Side-chain choices in a minibinder against a Methylobacterium protein

The target is a protein of unassigned function from Methylobacterium.

Target sequence: MMTAVNESGGRLLHNMAGRCTSAPLIDTAAKTLENHGYCDYVDADGDHVFEKWDYPVQPLGAVNEGTGEWIGGTGKFAGISGTMKIRSRRLNSLTDGAIQVVGEKLGSYSFTNAVASAKRD

Starting binder sequence: SELRAFFVYNSGLEKSFVKIMDNDDGTRSFFVIQFDAKGKATITELTLRGGKLVDGKQVRTSYSEEELKAMSEDEVKALLN

In silico complex, binder last:
Amino acid sequence: MMTAVNESGGRLLHNMAGRCTSAPLIDTAAKTLENHGYCDYVDADGDHVFEKWDYPVQPLGAVNEGTGEWIGGTGKFAGISGTMKIRSRRLNSLTDGAIQVVGEKLGSYSFTNAVASAKRD
Amino acid sequence: SELRAFFVYNSGLEKSFVKIMDNDDGTRSFFVIQFDAKGKATITELTLRGGKLVDGKQVRTSYSEEELKAMSEDEVKALLN
Repeated sequence: MMTAVNESGGRLLHNMAGRCTSAPLIDTAAKTLENHGYCDYVDADGDHVFEKWDYPVQPLGAVNEGTGEWIGGTGKFAGISGTMKIRSRRLNSLTDGAIQVVGEKLGSYSFTNAVASAKRD
Repeated sequence: SELRAFFVYNSGLEKSFVKIMDNDDGTRSFFVIQFDAKGKATITELTLRGGKLVDGKQVRTSYSEEELKAMSEDEVKALLN
């Protein structure tokens, strides 16, 4: 489960829950991780935004750097496009063996429909 | 439009929300509250200091989603002490 908050107060990613898929490739000899996937974020109104994200191969357990792209949305997010830089790290302090990753997404977005864009802000 | 968002991913958790607190020392805390299938919450504090996220405290609690949503950010921070 992915949970996000928008620092600027916009609705994109603000208190939205994400179901994500991933295809990690961990090289235990080289101590590296490569990871790719998608997230489906939903808000309280049931509107969706879809992200494709990618982490090129990099050291395991360090700050991970990747990119994200808005590939679609529904309702107030229809017509979304944009890209992000992603920085994240794994927290190893979790009990019960759960994996926790925390991070930030920095980028821009726009909508191809001006009426829908005004409604979303 | 510009986007700055903060996120937490947890494997095996089903529901979540976030609270944000501006601390007196100029840092910002994000309280990520996530629930397992049995409804038990894990609260993780992430602090933004100088543009970087700093490792935070974590606690498990039996407070409900409704109770945690109703708490102030100061009350949630107190659970982590």

Every structure described here, and every gain, loss or neutral effect, is computed rather than measured.

Q: The first round tries Arg60Leu in the binder's fifth strand, where the arginine only grazes the target's Thr95 and Asp96. Is the prediction a gain, a loss or no change?

A: No change. Leucine rests against the target's Leu94, but this hydrophobic contact brings no evident advantage. The starting binder remains the working design, the one on which the next mutation is made.

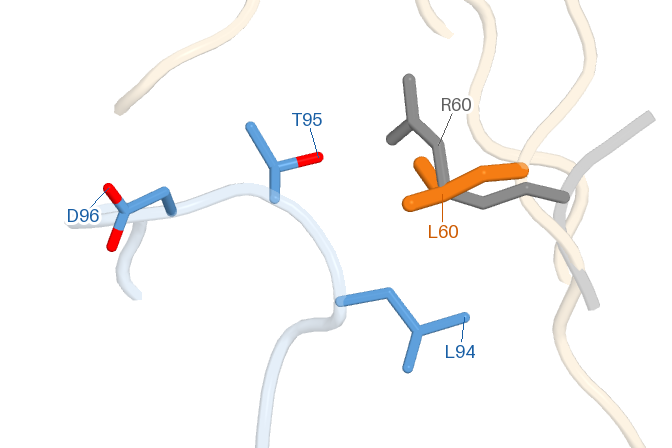
Arg60Leu, with the old side chain in gray, the new one in orange, and the target's Leu94, Thr95 and Asp96 in blue. Only one of the repeated predictions is pictured each time, with dashes for its possible hydrogen bonds; only those that persist from model to model count as bonds in the text.

Q: Arg60Lys replaces the same arginine while keeping its positive charge. Would this variant be a stronger or a weaker candidate for binding?

A: Neither; it is predicted to be equivalent. Lysine lies against the target's Thr95, and elsewhere binder Val32 meets target Thr3. Position 60 seems tolerant of both charged and hydrophobic residues. Arg60 stays.

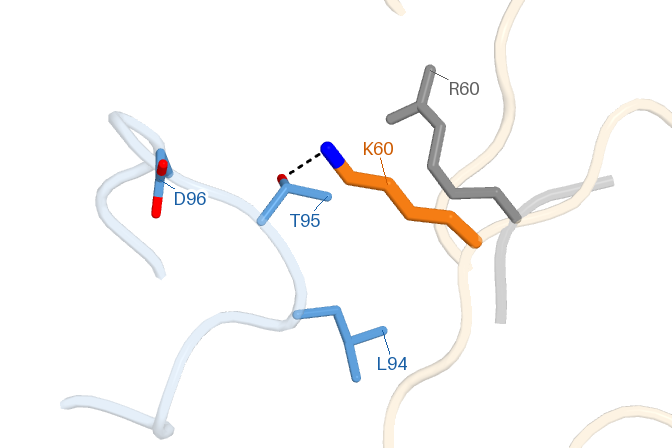
Arg60Lys beside the target's Leu94, Thr95 and Asp96.

Q: Tyr9, in the binder's first strand, touches the target's Met1, Met2 and Val101 and pairs with the Val101 backbone. Would Tyr9Trp be expected to raise or lower binding?

A: Neither, most likely. Tryptophan keeps those interactions and also reaches the target's Ile99. Tyrosine may already cover the useful hydrophobic surface, and it is retained.

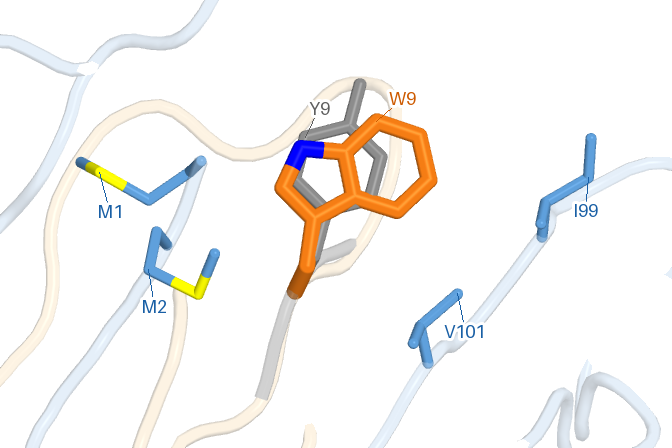
Tyr9Trp with the target's Met1, Met2, Ile99 and Val101.

Q: Phe30Ala removes an aromatic ring from the binder's third strand, where it leans on the target's Val5. Does the variant gain or lose predicted affinity?

A: It gains. Alanine still touches Val5, while binder Tyr9, Val18 and Val32 pick up target Ile99, Asn15 and Thr3, respectively. Two salt bridges disappear, from binder Arg4 to target Glu7 and from binder Asp55 to target Arg89. Perhaps the ring holds the surfaces apart, and a methyl group lets them settle together. Ala30 enters the working design.

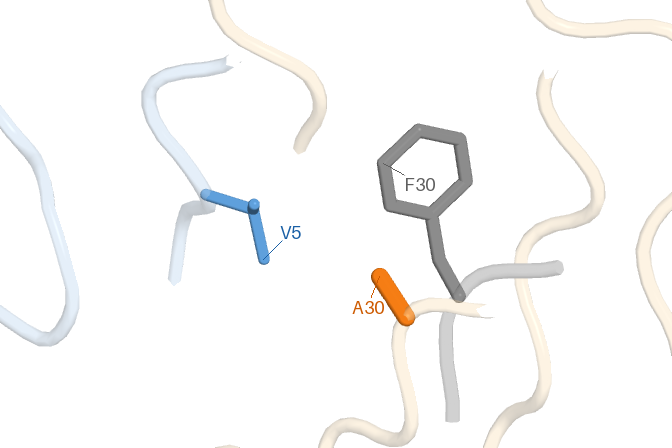
Phe30Ala next to the target's Val5.

Q: Gly56, in the binder's fifth strand, hardly reaches the target's Leu91. If you tried Gly56Val, what would you anticipate for binding?

A: A predicted improvement. Valine nestles against the target's Leu91 and Val102. Elsewhere, target Ile99 trades contact with binder Tyr9 for binder Ser11, and binder Leu46 and Leu53 let go of target Val102 and Gly103. Valine plausibly covers a hydrophobic patch that glycine cannot, and its branched shape generally suits a strand. Val56 is carried forward.

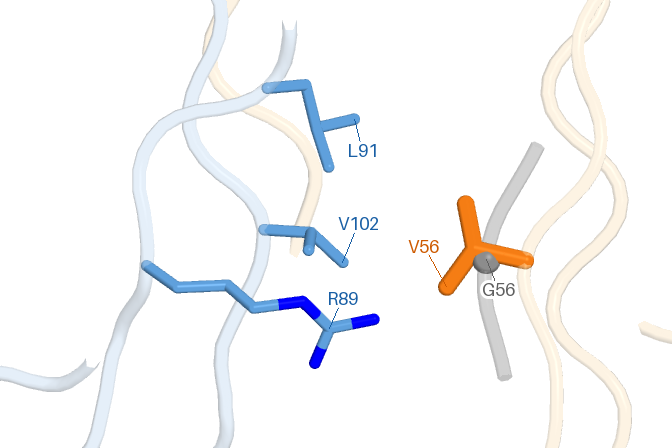
Gly56Val among the target's Arg89, Leu91 and Val102.

Q: In this working design, binder Arg60 lies against the target's Leu94. How would you label Arg60Leu now: gain, loss or neutral?

A: Neutral, by prediction. Leucine keeps the Leu94 contact, and binder Arg4 adds a hydrogen bond to the backbone of target Glu7. The carbon stem of arginine may serve as well as leucine here, so Arg60 remains.

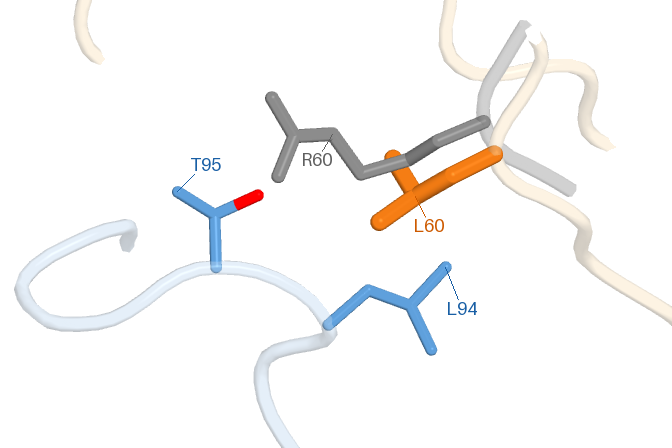
Arg60Leu near the target's Leu94 and Thr95.

Q: Lys40, in the binder's fourth strand, has no lasting contact with the target. Gain, loss or no change from Lys40Leu?

A: No change in computed binding. Leucine does not engage the target either, which probably explains why swapping a charge for a hydrophobic group matters so little. The mutation is dropped.

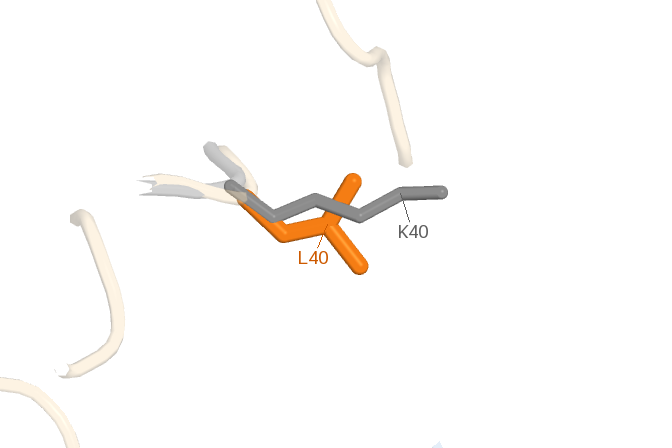
Lys40Leu, with no target residue near enough to be drawn.

Q: Arg4, in the binder's first strand, touches the target's Leu106, and its backbone hydrogen-bonds to target Glu7 and Ser8. Would Arg4Thr make a stronger or a weaker candidate?

A: Neither; the two are modelled as about equal. Threonine preserves all of these interactions. The bonds come from the main chain, and a short side chain apparently suffices to meet Leu106. Arg4 stays.

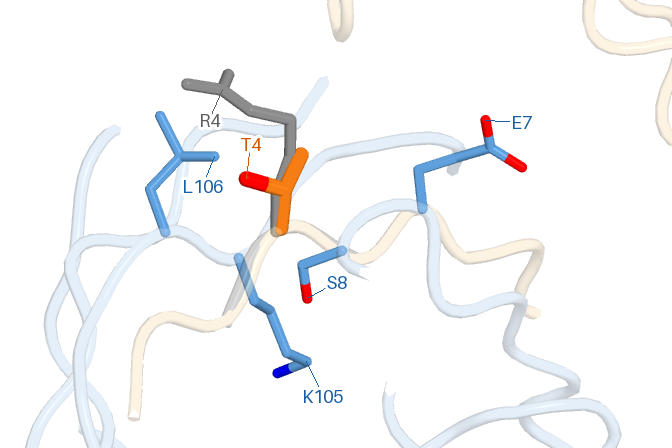
Arg4Thr with the target's Glu7, Ser8, Lys105 and Leu106.

Q: Phe7, in the same binder strand, sits among the target's Met2, Ala4, Ile86, Ser88 and Val102 through Lys105, pairing with the Gly103 backbone. Should Phe7Trp raise or lower binding?

A: Neither; binding is expected to stay level. Tryptophan holds the same contacts and adds target Val101. The site seems to accept a larger ring without rewarding it, and the working design keeps Phe7.

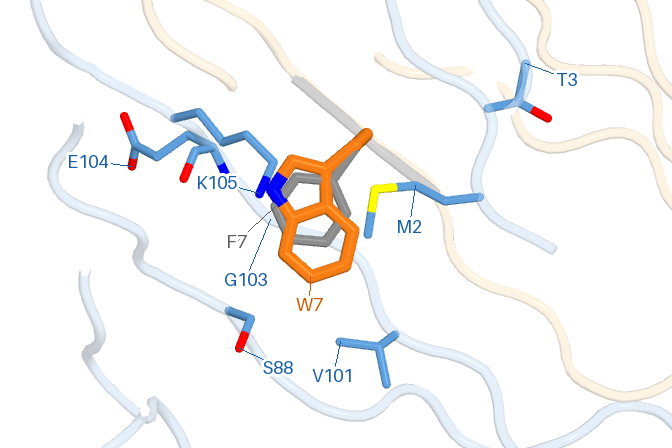
Phe7Trp amid target residues including Met2, Ser88, Val101 and Gly103.

Q: Leu13 lies in a binder loop and just brushes the target's Met1. Does Leu13Met gain or lose affinity?

A: It gains predicted affinity. The new methionine settles against target Met1, and its backbone hydrogen-bonds to target Arg19, as does that of binder Glu14. Binder Asn10 bonds to target Gln100, and binder Tyr9 regains target Ile99. Removing leucine's branched bulk may let the loop sit better. Met13 joins the working design.

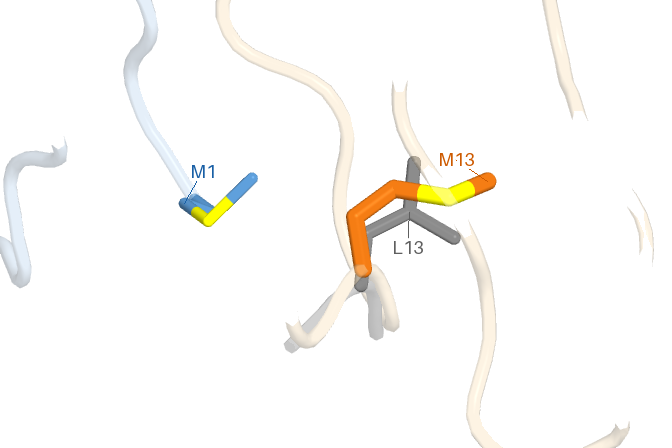
Leu13Met beside the target's Met1.

Q: Leu3, in the binder's first strand, is surrounded by the target's Leu12, Trp70, Met84 and Tyr109 and pairs with the backbone of target Gly107. What would you anticipate from Lys at this position, the mutation Leu3Lys?

A: A decline in predicted binding. Lysine keeps the backbone pairing but loses the hydrophobic contacts. Binder Ser1 also parts from target Tyr109, and binder Arg4 from target Ser8. New contacts from binder Glu2 to target Leu106 and Gly107, and a salt bridge from Arg4 to target Glu104, do not compensate. A charge is probably unwelcome in this oily pocket. Leu3 stays.

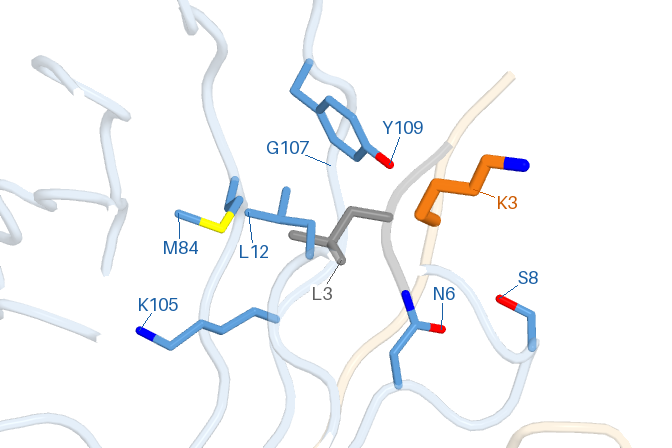
Leu3Lys with target residues including Leu12, Met84, Gly107 and Tyr109.

Q: This round takes binder Met13, which touches target Met1 and bonds through its backbone to target Arg19. Would you label Met13Ala a gain, a loss or neutral?

A: A predicted gain. Alanine still touches Met1, though its backbone lacks the Arg19 bond. Binder Ser1 hydrogen-bonds to target Asp121, and binder Gln58 replaces Asn10 in bonding to target Gln100, while binder Val8 and Tyr9 lose touch with target Val102 and Ile99. These exchanges do not clearly explain the result. With alanine ahead of methionine and methionine ahead of leucine, the loop may prefer to meet Met1 with little crowding. Ala13 is carried forward.

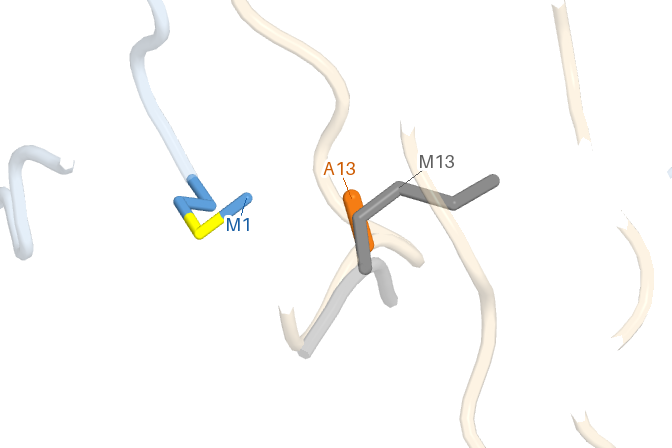
Met13Ala beside the target's Met1.

Q: Ser11, in the same binder loop, touches the target's Ile99 and hydrogen-bonds to its backbone through both main chain and hydroxyl. Gain, loss or no change from Ser11Met?

A: A loss of modelled binding. Methionine retains the packing and the main-chain bond, but has no hydroxyl to offer. That missing hydrogen bond is the likely cost, and Ser11 is kept.

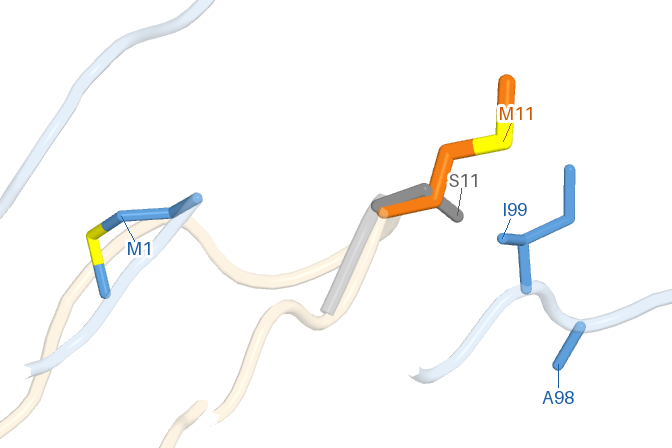
Ser11Met near the target's Met1, Ala98 and Ile99.

Q: Phe6, in the binder's first strand, pairs with the backbone of target Val5 and lies against target Glu7 and Glu104. Is Phe6His a stronger or a weaker candidate?

A: Neither, the prediction suggests. Histidine keeps the backbone pairing but gives up both glutamates, while binder Ile20 comes against Val5. The ring's contact with these acidic residues may be worth little, or the new contact may offset it. Phe6 remains.

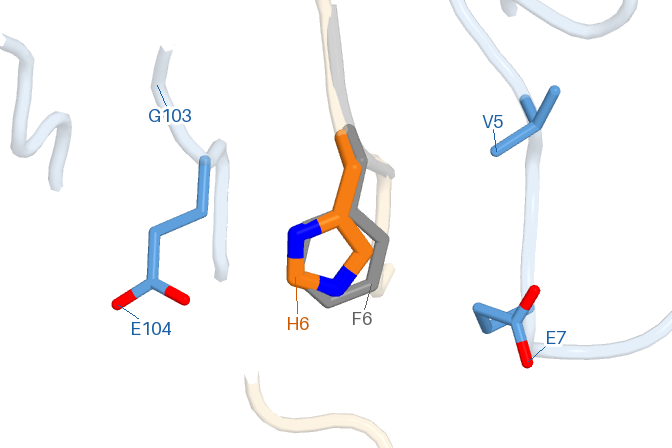
Phe6His with the target's Val5, Glu7, Gly103 and Glu104.

Q: Arg28, in the binder's third strand, forms a salt bridge with the target's Glu7. Relative to the working design, would Arg28Trp be expected to raise or lower binding?

A: Lower it, most likely. Tryptophan finds no stable partner on the target, and binder Leu48 also loses contact with Glu7. Binder Arg4 forms its own bridge to that glutamate, apparently an inadequate substitute. A positive charge seems well placed at position 28, and arginine stays.

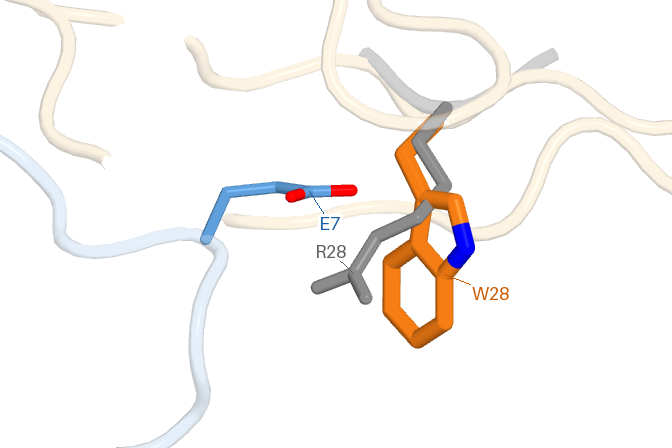
Arg28Trp and the target's Glu7.

Q: Val8, in the binder's first strand, pairs with the backbone of the target's Thr3. Does Val8Trp gain or lose affinity?

A: It loses predicted affinity, by a large margin. Tryptophan keeps the pairing and reaches target Leu91 and Gln100, while binder Ser1 loses its bond to target Asp121. The contacts alone do not account for so steep a fall. Possibly the big ring crowds the region around Leu91, where binder Val56 already sits. Val8 is retained.

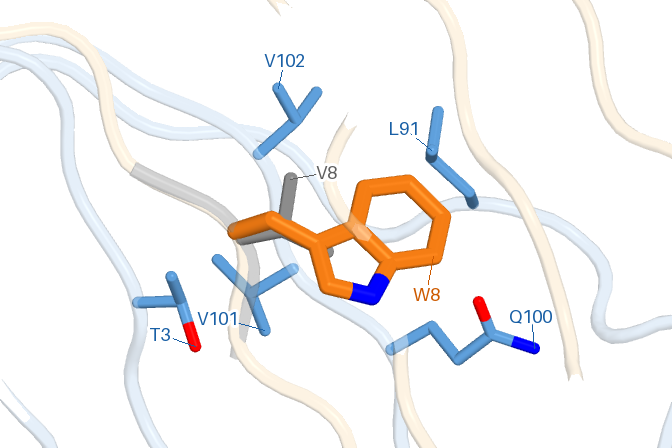
Val8Trp among the target's Thr3, Leu91, Gln100, Val101 and Val102.

The best design overall carries Phe30Ala, Gly56Val and Leu13Ala, the last reached by way of methionine. It is predicted to bind far better than the start.

Final binder sequence: SELRAFFVYNSGAEKSFVKIMDNDDGTRSAFVIQFDAKGKATITELTLRGGKLVDVKQVRTSYSEEELKAMSEDEVKALLN

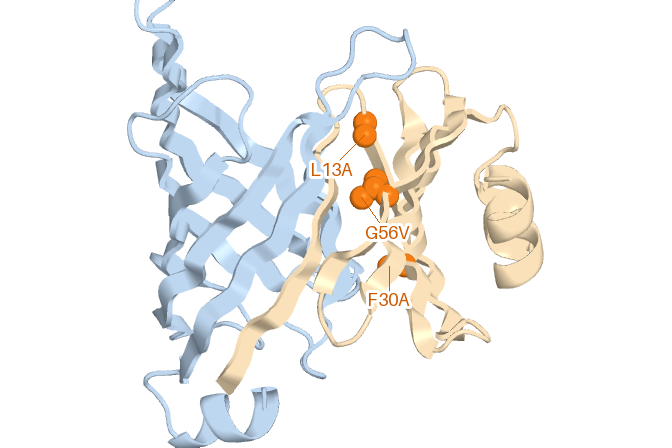
The whole final complex, with the target in pale blue, the binder in pale orange, and the side chains that differ from the start as orange spheres.

What, then, does this target want? The predictions favor a binder whose first strand pairs, backbone to backbone, with target strands on both sides. Along it they favor leucine at position 3, in the pocket around target Trp70, and a compact valine at 8. Aromatic residues at 7 and 9 make broad contact, with no benefit from enlarging either to tryptophan. Beyond that strand, they favor serine at 11 to bond with the target's Ile99 backbone, small alanines at 13 and 30, arginine at 28 opposite target Glu7, and valine at 56 against target Leu91 and Val102.

Binder positions 4, 6, 40 and 60 tolerate the replacements tried. The predictions argue against a charge at 3, against giving up the hydroxyl at 11 or the charge at 28, against bulk at 13 and 30, and most strongly against tryptophan at 8.